The target was a bacterial addiction module toxin of the RelE/StbE family.

Target sequence: MPAKYLSTDKSVQKQLKKLPLHINEKVIKVLSVIQENPLSGVRLHGDLKNYYKFRVGDYRIIYKFDKTLSIVEILKVEHRQGVYR

Starting antibody Fv, numbered sequentially along each chain: VH: DVQLQESGPSLVKPSQTLSLTCSVTGDSIENNINSWIRKFPGNRLEYMGYVLKDRKREYNPSLKSRISITRDTSKNQYYLDLNSVTTEDTATYYCANNAGVYWGQGTLVTVSA VL: DIVLTQSPATLSVTPGNSVSLSCRASQSIILFLHWYQQKSHESPRLLIKYSKKLESGIPSRFSGSGSGTDFTLSINSVETEDFGMYFCQQTFSFPFTFGGGTKLEIK

Backbone model:
Amino acid sequence: MPAKYLSTDKSVQKQLKKLPLHINEKVIKVLSVIQENPLSGVRLHGDLKNYYKFRVGDYRIIYKFDKTLSIVEILKVEHRQGVYR
Amino acid sequence: DVQLQESGPSLVKPSQTLSLTCSVTGDSIENNINSWIRKFPGNRLEYMGYVLKDRKREYNPSLKSRISITRDTSKNQYYLDLNSVTTEDTATYYCANNAGVYWGQGTLVTVSA
Amino acid sequence: DIVLTQSPATLSVTPGNSVSLSCRASQSIILFLHWYQQKSHESPRLLIKYSKKLESGIPSRFSGSGSGTDFTLSINSVETEDFGMYFCQQTFSFPFTFGGGTKLEIK
């Protein structure tokens, strides 16, 4: 059930650096939750099978789970509204 | 139980290519991130690079184009090639999965004229 | 590259006492910090992954804490089998990097 690996790509690394401190703490907790149960997120629609979202207050985490490699890859941490404000 | 075992030469001359094999038992290499790590004299560890299934691979920029990691799934083996070695490449070489759960025993490679 | 600075370089302890080992990152690595033990003539052994997750088969006297830039490995009631080298590793940003190590030795 738990994923063996948790990773980020370079764009997410930039996003994580810019988050307010209190959001970072919430994100850390959620990353642990996702790693312990990768299927706990909401699956994305359409052709994005194996892609999930997980809400963190006003933010969401978009991730992919590769069951064979047991890898959760964090793809995006974005404000839930989808607008730059 | 997953086991990793390094094999290859213990002595390589400068300017030659260092070639090592990691033999894996207990799981398919396709189910893991296949990596090489080396430990220099003085206890400094360097992550050299990895390869995983969709042919994704990353190599440490410190090694530039000298490094190649390849694999043969039919033999359940993966390989390190390090070109143009110098005495500064003398180290103990480990194969490992990227989770760090399983490491080979390591093989000392000395680069000496 | 992200630099990991481990302190102290050497830590002398009497068995039965508790110790803490420090790893500090040059920039935030969030929770992407792992702890390894390496005894003489052995391969590294993963103790703690992602800052605080104890690896299966590792005694519960080992624990990890921290996030961001400051991380701690704690050993409650050190046993004689615990002496050796301890390394931290980050997997937040490639190339992944290791700290310089802390040697835990008998006092």
């Amino acid at each position: 059930m738990p994923a063996k690996y948790l990773s980020t790509d370079k764009s997410v690394q930039k996003q994580l650096k810019k988050l307010p401190l209190h959001i970072n703490e919430k994100v850390i907790k959620v990353l642990s939750v996702i790693q312990e149960n990768p299927l706990s997120g909401v699956r994305l629609h359409g052709d994005l099978k194996n892609y999930y979202k997980f809400r963190v207050g006003d933010y969401r985490i978009i991730y992919k789970f590769d069951k064979t490699l047991s890898i959760v890859e964090i793809l995006k941490v974005e404000h839930r509204q989808g607008v730059y404000r | 139980d997953v086991q990793l075992q390094e094999s290859g030469p213990s002595l390589v001359k400068p300017s030659q290519t260092l070639s090592l094999t990691c033999s894996v038992t207990g799981d398919s290499i396709e189910n893991n991130i296949n990596s090489w790590i080396r430990k220099f004299p003085g206890n400094r560890l360097e992550y050299m690079g990895y390869v995983l299934k969709d042919r994704k691979r990353e190599y440490n920029p410190s090694l530039k184009s000298r490094i190649s990691i390849t694999r043969d799934t039919s033999k359940n083996q993966y390989y390190l090639d390090l070109n143009s070695v110098t005495t500064e490449d003398t180290a103990t070489y480990y194969c490992a999965n990227n989770a760090g759960v399983y490491w080979g025993q390591g093989t000392l490679v000395t680069v000496s004229a | 590259d992200i630099v990991l600075t481990q302190s102290p370089a050497t830590l002398s302890v009497t068995p039965g006492n508790s110790v803490s080992l420090s790893c500090r990152a040059s920039q935030s690595i969030i929770l992407f910090l792992h702890w390894y033990q390496q005894k003489s003539h052995e391969s590294p052994r993963l103790l703690i992954k992602y800052s605080k997750k104890l690896e299966s088969g590792i005694p519960s006297r080992f624990s990890g804490s921290g996030s961001g830039t400051d991380f701690t490995l704690s050993i409650n009631s050190v046993e004689t089998e615990d002496f050796g080298m301890y390394f931290c590793q980050q997997t937040f940003s490639f190339p992944f990097t290791f700290g310089g190590g802390t040697k835990l030795e008998i006092k």

All structures and effects described here were computed rather than measured, and real binding may differ.

## Heavy N32F + light F32L

With heavy N32F + light F32L, the binder was predicted to grip the target far more loosely than the starting design did. Heavy N32 had only grazed target K4 and L69, while light F32 had packed against target L6 and T8. The variant could not be placed reliably, and neither replacement could be blamed alone.

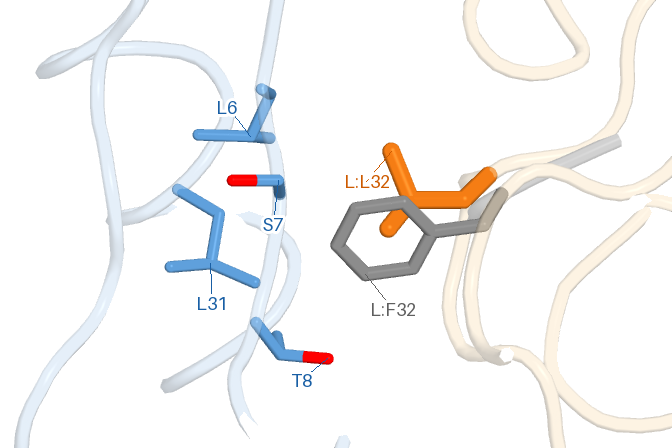
Light F32L laid onto the earlier pose near target L6, S7, T8 and L31, with the old side chain gray, the new one orange and the target blue. Each close-up shows one of several predicted models, with close polar atoms joined by dashes; the text counts only contacts that most of the models share.

## Heavy E58R

Heavy E58R was predicted to weaken binding greatly. E58, in CDR-H2, had made no lasting contact with the target, yet reversing its charge left no dependable model of the complex. The contacts did not explain this.

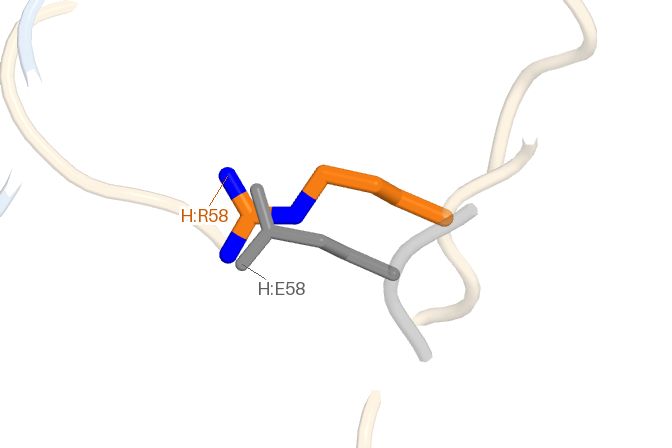
Heavy E58R, with no target residue close enough to be drawn.

## Heavy I33M + light S93L

With heavy I33M + light S93L in the sequence, expected affinity was much lower. Heavy I33 had packed against target Y5 and I71, and light S93 had hydrogen-bonded to target Q13. Methionine is more flexible than isoleucine and leucine lacks serine's hydroxyl, so either could have contributed to the variant's uncertain placement.

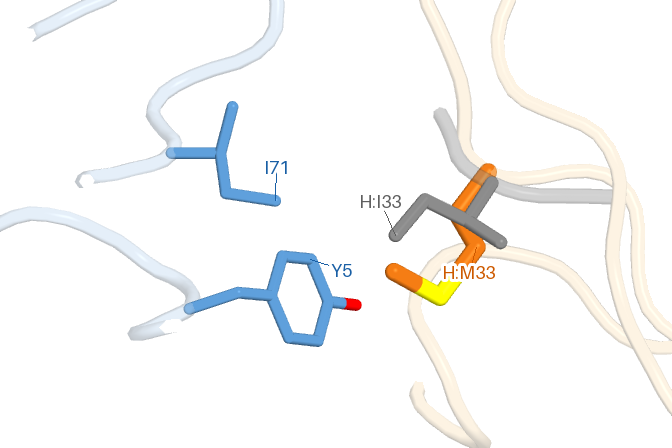
Heavy I33M beside target Y5 and I71.

## Light T91S

The light T91S variant was predicted to bind more strongly and became the working design. Neither threonine nor serine at this CDR-L3 position touched the target consistently, but heavy N98 gained packing against target K4. Removing a methyl group may have helped indirectly by letting neighboring loops settle.

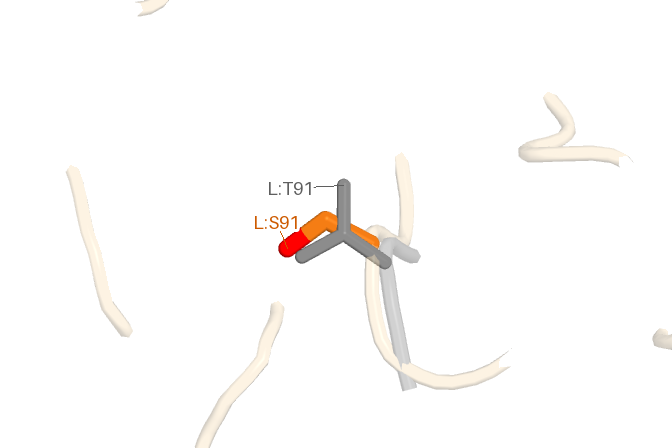
Light T91S, with no target residue within drawing range.

## Heavy E30K

Heavy E30K made no clear difference to predicted complex formation and was not kept. Both side chains merely brushed target L69, suggesting that charge mattered little here. Heavy N98 shifted its packing from target K4 to Y5, and heavy N98 and A99 lost their backbone hydrogen bonds to Y5 without evident cost.

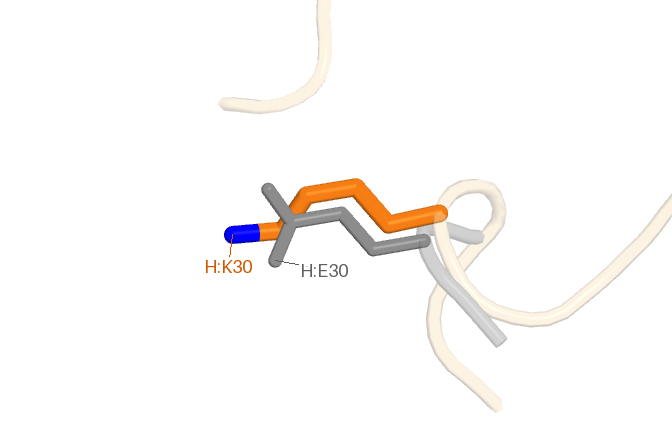
Heavy E30K, with no target residue near enough to appear.

## Light Y50V

The outcome of light Y50V was a large loss in predicted engagement. Y50, in CDR-L2, had packed against target Y5, L6 and Q35 and hydrogen-bonded to the L6 backbone. Valine, short and nonpolar, probably could do neither job, and no credible pose emerged.

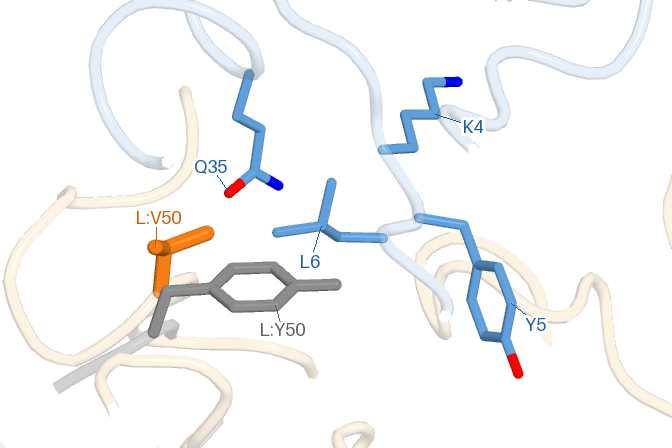
Light Y50V near target K4, Y5, L6 and Q35.

## Light S51M

With light S51M, the binder was predicted to grip more tightly than the working design, and the replacement was carried forward. Serine had made no stable contact, whereas methionine just reached target I28. Light L31 also gained packing against target L6, and light F92 against target L16, so the benefit may have come from better seating of neighboring hydrophobic residues.

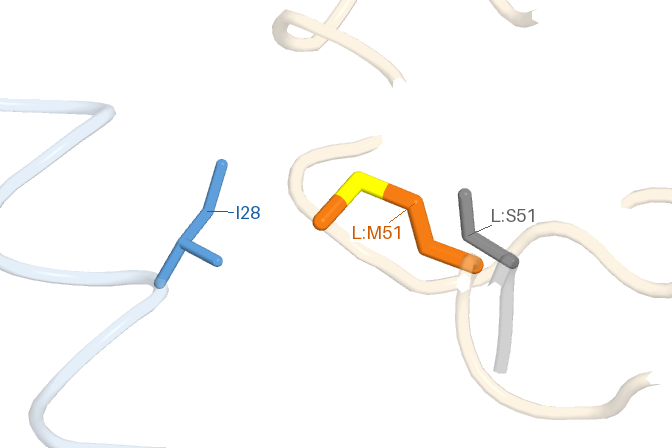
Light S51M beside target I28.

## Light Y50W

Light Y50W weakened predicted binding and was dropped. Tryptophan retained the packing against target Y5, L6 and Q35 and added K4, but the hydrogen bond to the L6 backbone disappeared, as did light L31's packing on that residue. Together with the valine result, this suggested that an aromatic ring supplied useful bulk, while tyrosine's shape and hydroxyl fitted best.

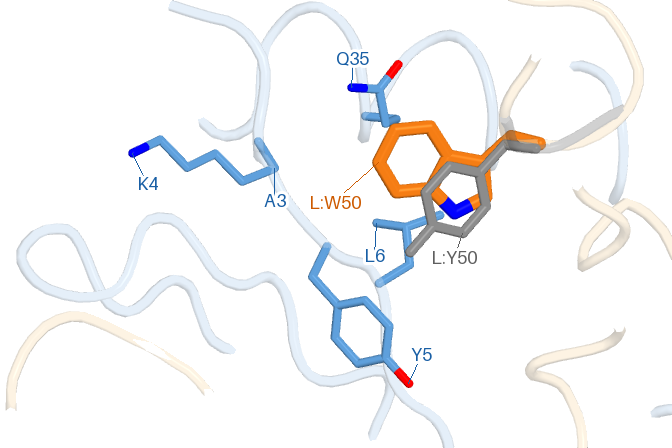
Light Y50W near target A3, K4, Y5, L6 and Q35.

## Heavy A99G + light I30W

Once heavy A99G + light I30W were introduced, expected affinity was much higher, and both entered the working design. Light I30 had packed against target L16 and I28; tryptophan extended this to N24 and V27, covering more of a largely hydrophobic helical surface. Heavy G99 kept the backbone hydrogen bond to target Y5 but gave up alanine's packing.

Elsewhere, heavy I33 gained a backbone hydrogen bond to target Y5, heavy L52 packed against target I71, and light L31 against target S32, while heavy K53 lost its salt bridge to target D66. The broad indole ring was a plausible contributor, but the replacements were not separated.

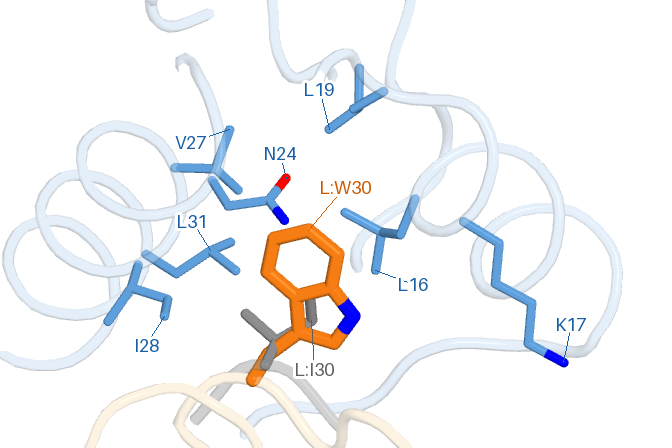
Light I30W among target L16, K17, L19, N24, V27, I28 and L31.

## Heavy L52V

The heavy L52V variant was predicted to bind on par with the working design and was not adopted. The shorter valine kept target L69 but no longer reached I71. Heavy N32 lost a hydrogen bond to target Y5, heavy K53 left target L69, and heavy R55 approached the like-charged target K64, all apparently tolerated.

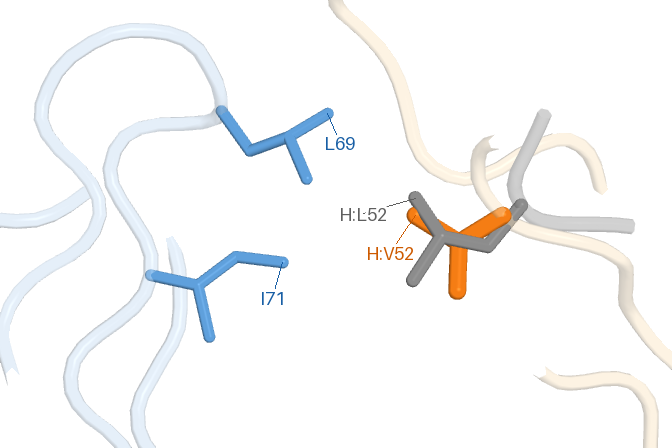
Heavy L52V beside target L69 and I71.

## Heavy N97Y

Heavy N97Y had little consequence for predicted complex formation and was set aside. Asparagine had skimmed target Y5, and tyrosine found no steady partner. New packing by heavy N31 on target T68 and L69, and heavy R55 on L69, may have offset contacts lost by heavy I33, K53 and N98.

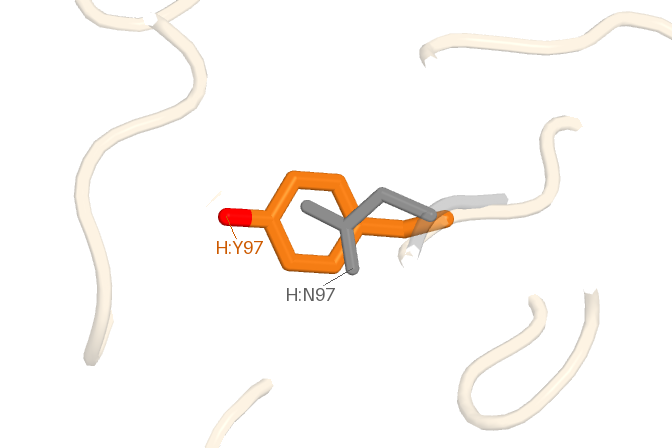
Heavy N97Y, with no target residue close enough to be drawn.

## Heavy N97H

Heavy N97H left predicted engagement essentially unchanged and was not retained. Histidine also failed to contact the target consistently. Heavy N31 again gained target T68 and L69, heavy I33 lost its hydrogen bond to target Y5 and packing on I71, and heavy N98 exchanged one hydrogen bond to Y5 for another. Rings at heavy 97 seemed only to redistribute contacts.

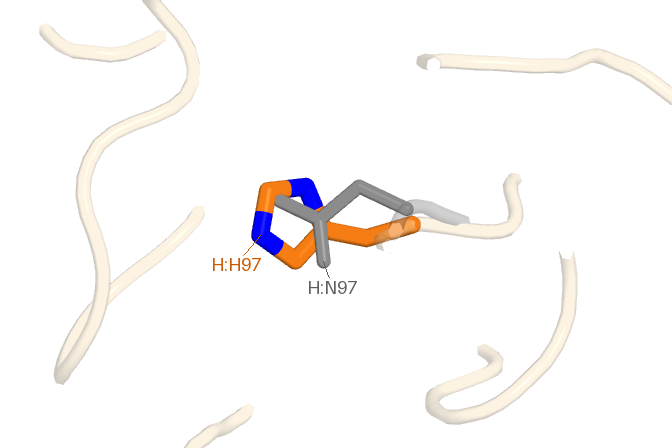
Heavy N97H, with no target residue within drawing range.

## Light S93P

With light S93P, the binder was predicted to grip more loosely, so serine stayed. By now S93 only grazed target Q13, and proline packed against it. However, although heavy N31 gained target L69, heavy N32 and I33 lost hydrogen bonds to target Y5, and I33 lost I71. Proline's rigid backbone may have altered how the whole Fv sat.

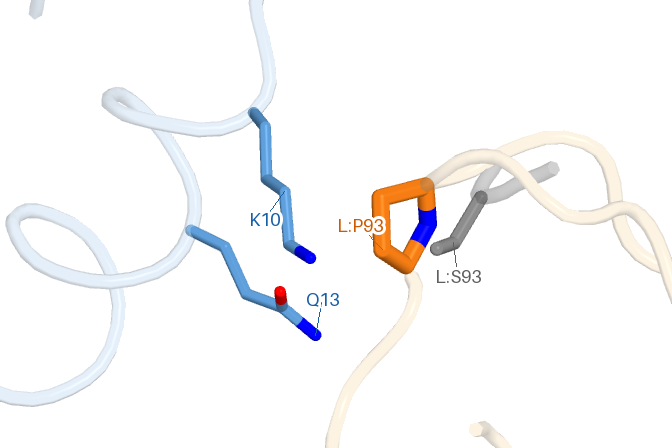
Light S93P near target K10 and Q13.

## Heavy R55G + light W30L

Heavy R55G + light W30L sharply weakened predicted binding, and the pair was discarded. Glycine removed heavy R55's salt bridge to target D66. The pose shifted, with light L30 lying against target L75 instead of the helical patch tryptophan had covered. Heavy N32 also lost its bond to target Y5, and heavy L52 its packing on target I71. This variant alone could not apportion the loss.

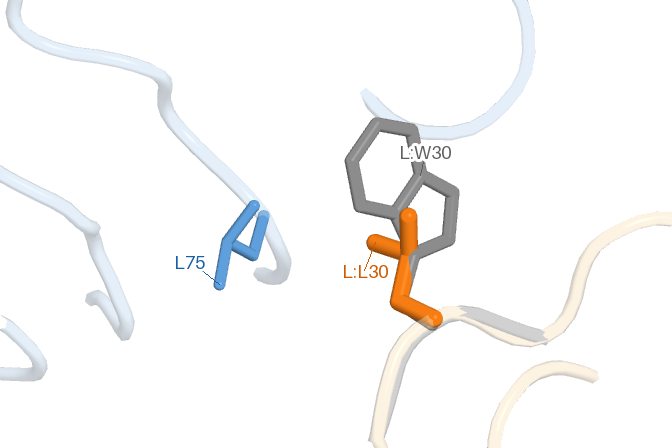
Light W30L beside target L75, with the old binder laid onto the new pose.

## Heavy N31W

With heavy N31W in place, expected affinity was about the same, and the working design stood. Asparagine had lightly touched target K4, T68 and L69. Tryptophan packed against T68 and L69, but heavy I33 lost target I71. Extra bulk against this target loop appeared to bring no net benefit.

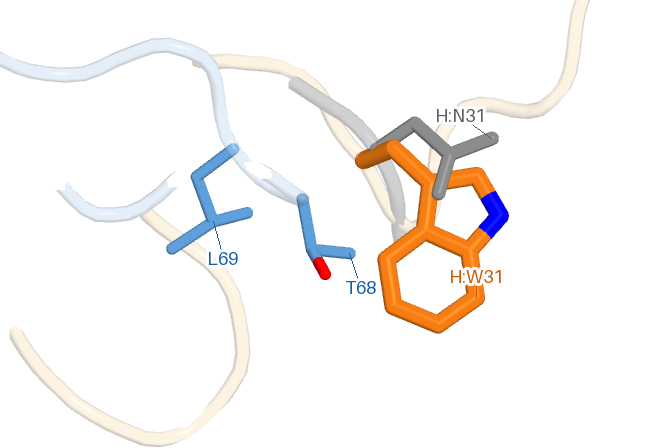
Heavy N31W beside target T68 and L69.

## Light L31R + light F32Y

The light L31R + light F32Y variant was predicted to bind far more weakly and was rejected. Light L31 had packed against target L6, L31 and S32, and light F32 against target L6 and T8. No trustworthy pose remained. Burying a charge or a hydroxyl against these leucines could have been costly, though neither replacement was tested alone.

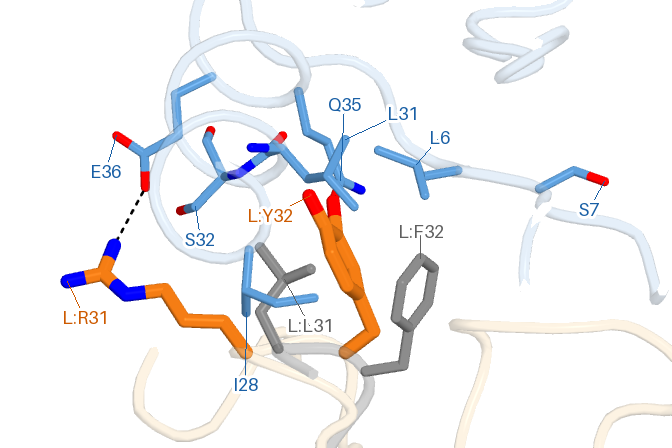
Light L31R + light F32Y near target L6, S7, I28, L31, S32, Q35 and E36.

## Heavy R55Y

Heavy R55Y made no appreciable difference to predicted complex formation, and arginine was kept. Tyrosine gave up the salt bridge to target D66 and only brushed L69, while heavy N32 lost its bond to target Y5. The salt bridge thus appeared dispensable, pointing to light W30L in the earlier paired loss, although a glycine-specific effect remained possible.

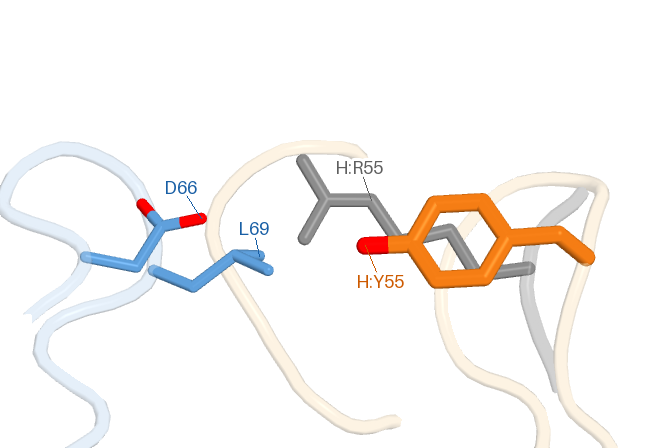
Heavy R55Y near target D66 and L69.

## Final design and target preferences

The best design combined light T91S + light S51M + light I30W + heavy A99G. It was predicted to bind far better than the start, with a confidently modelled interface.

Final sequence: VH: DVQLQESGPSLVKPSQTLSLTCSVTGDSIENNINSWIRKFPGNRLEYMGYVLKDRKREYNPSLKSRISITRDTSKNQYYLDLNSVTTEDTATYYCANNGGVYWGQGTLVTVSA VL: DIVLTQSPATLSVTPGNSVSLSCRASQSIWLFLHWYQQKSHESPRLLIKYMKKLESGIPSRFSGSGSGTDFTLSINSVETEDFGMYFCQQSFSFPFTFGGGTKLEIK

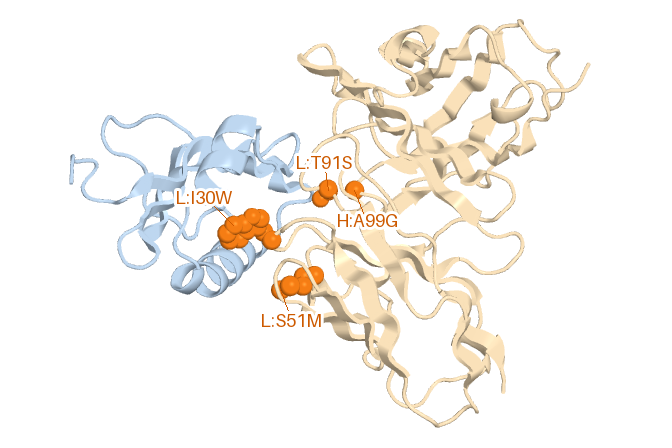
The final complex, with the target pale blue, the binder pale orange and side chains that differ from the start as orange spheres.

The predictions favored hydrophobic and aromatic coverage of the target's Y5–L6 strand and adjacent helices. This meant tryptophan at light 30 over target L16, N24, V27 and I28, leucine and phenylalanine at light 31 and 32 around target L6, and tyrosine at light 50 for both packing and a hydrogen bond. Light F92 held target T8, Q13 and L16, and light K53 paired with target E36, though neither was varied. Heavy N32, I33, N98 and G99 hydrogen-bonded to target Y5, mostly through backbone. Serine at light 91 and methionine at light 51 seemed to help indirectly.

Heavy 30, 31, 52, 55 and 97 tolerated changes without predicted gain. The predictions argued against replacing light Y50, proline at light 93, arginine at heavy 58 and, on evidence from paired replacements only, shrinking light W30 or disturbing light L31, light F32 and heavy I33.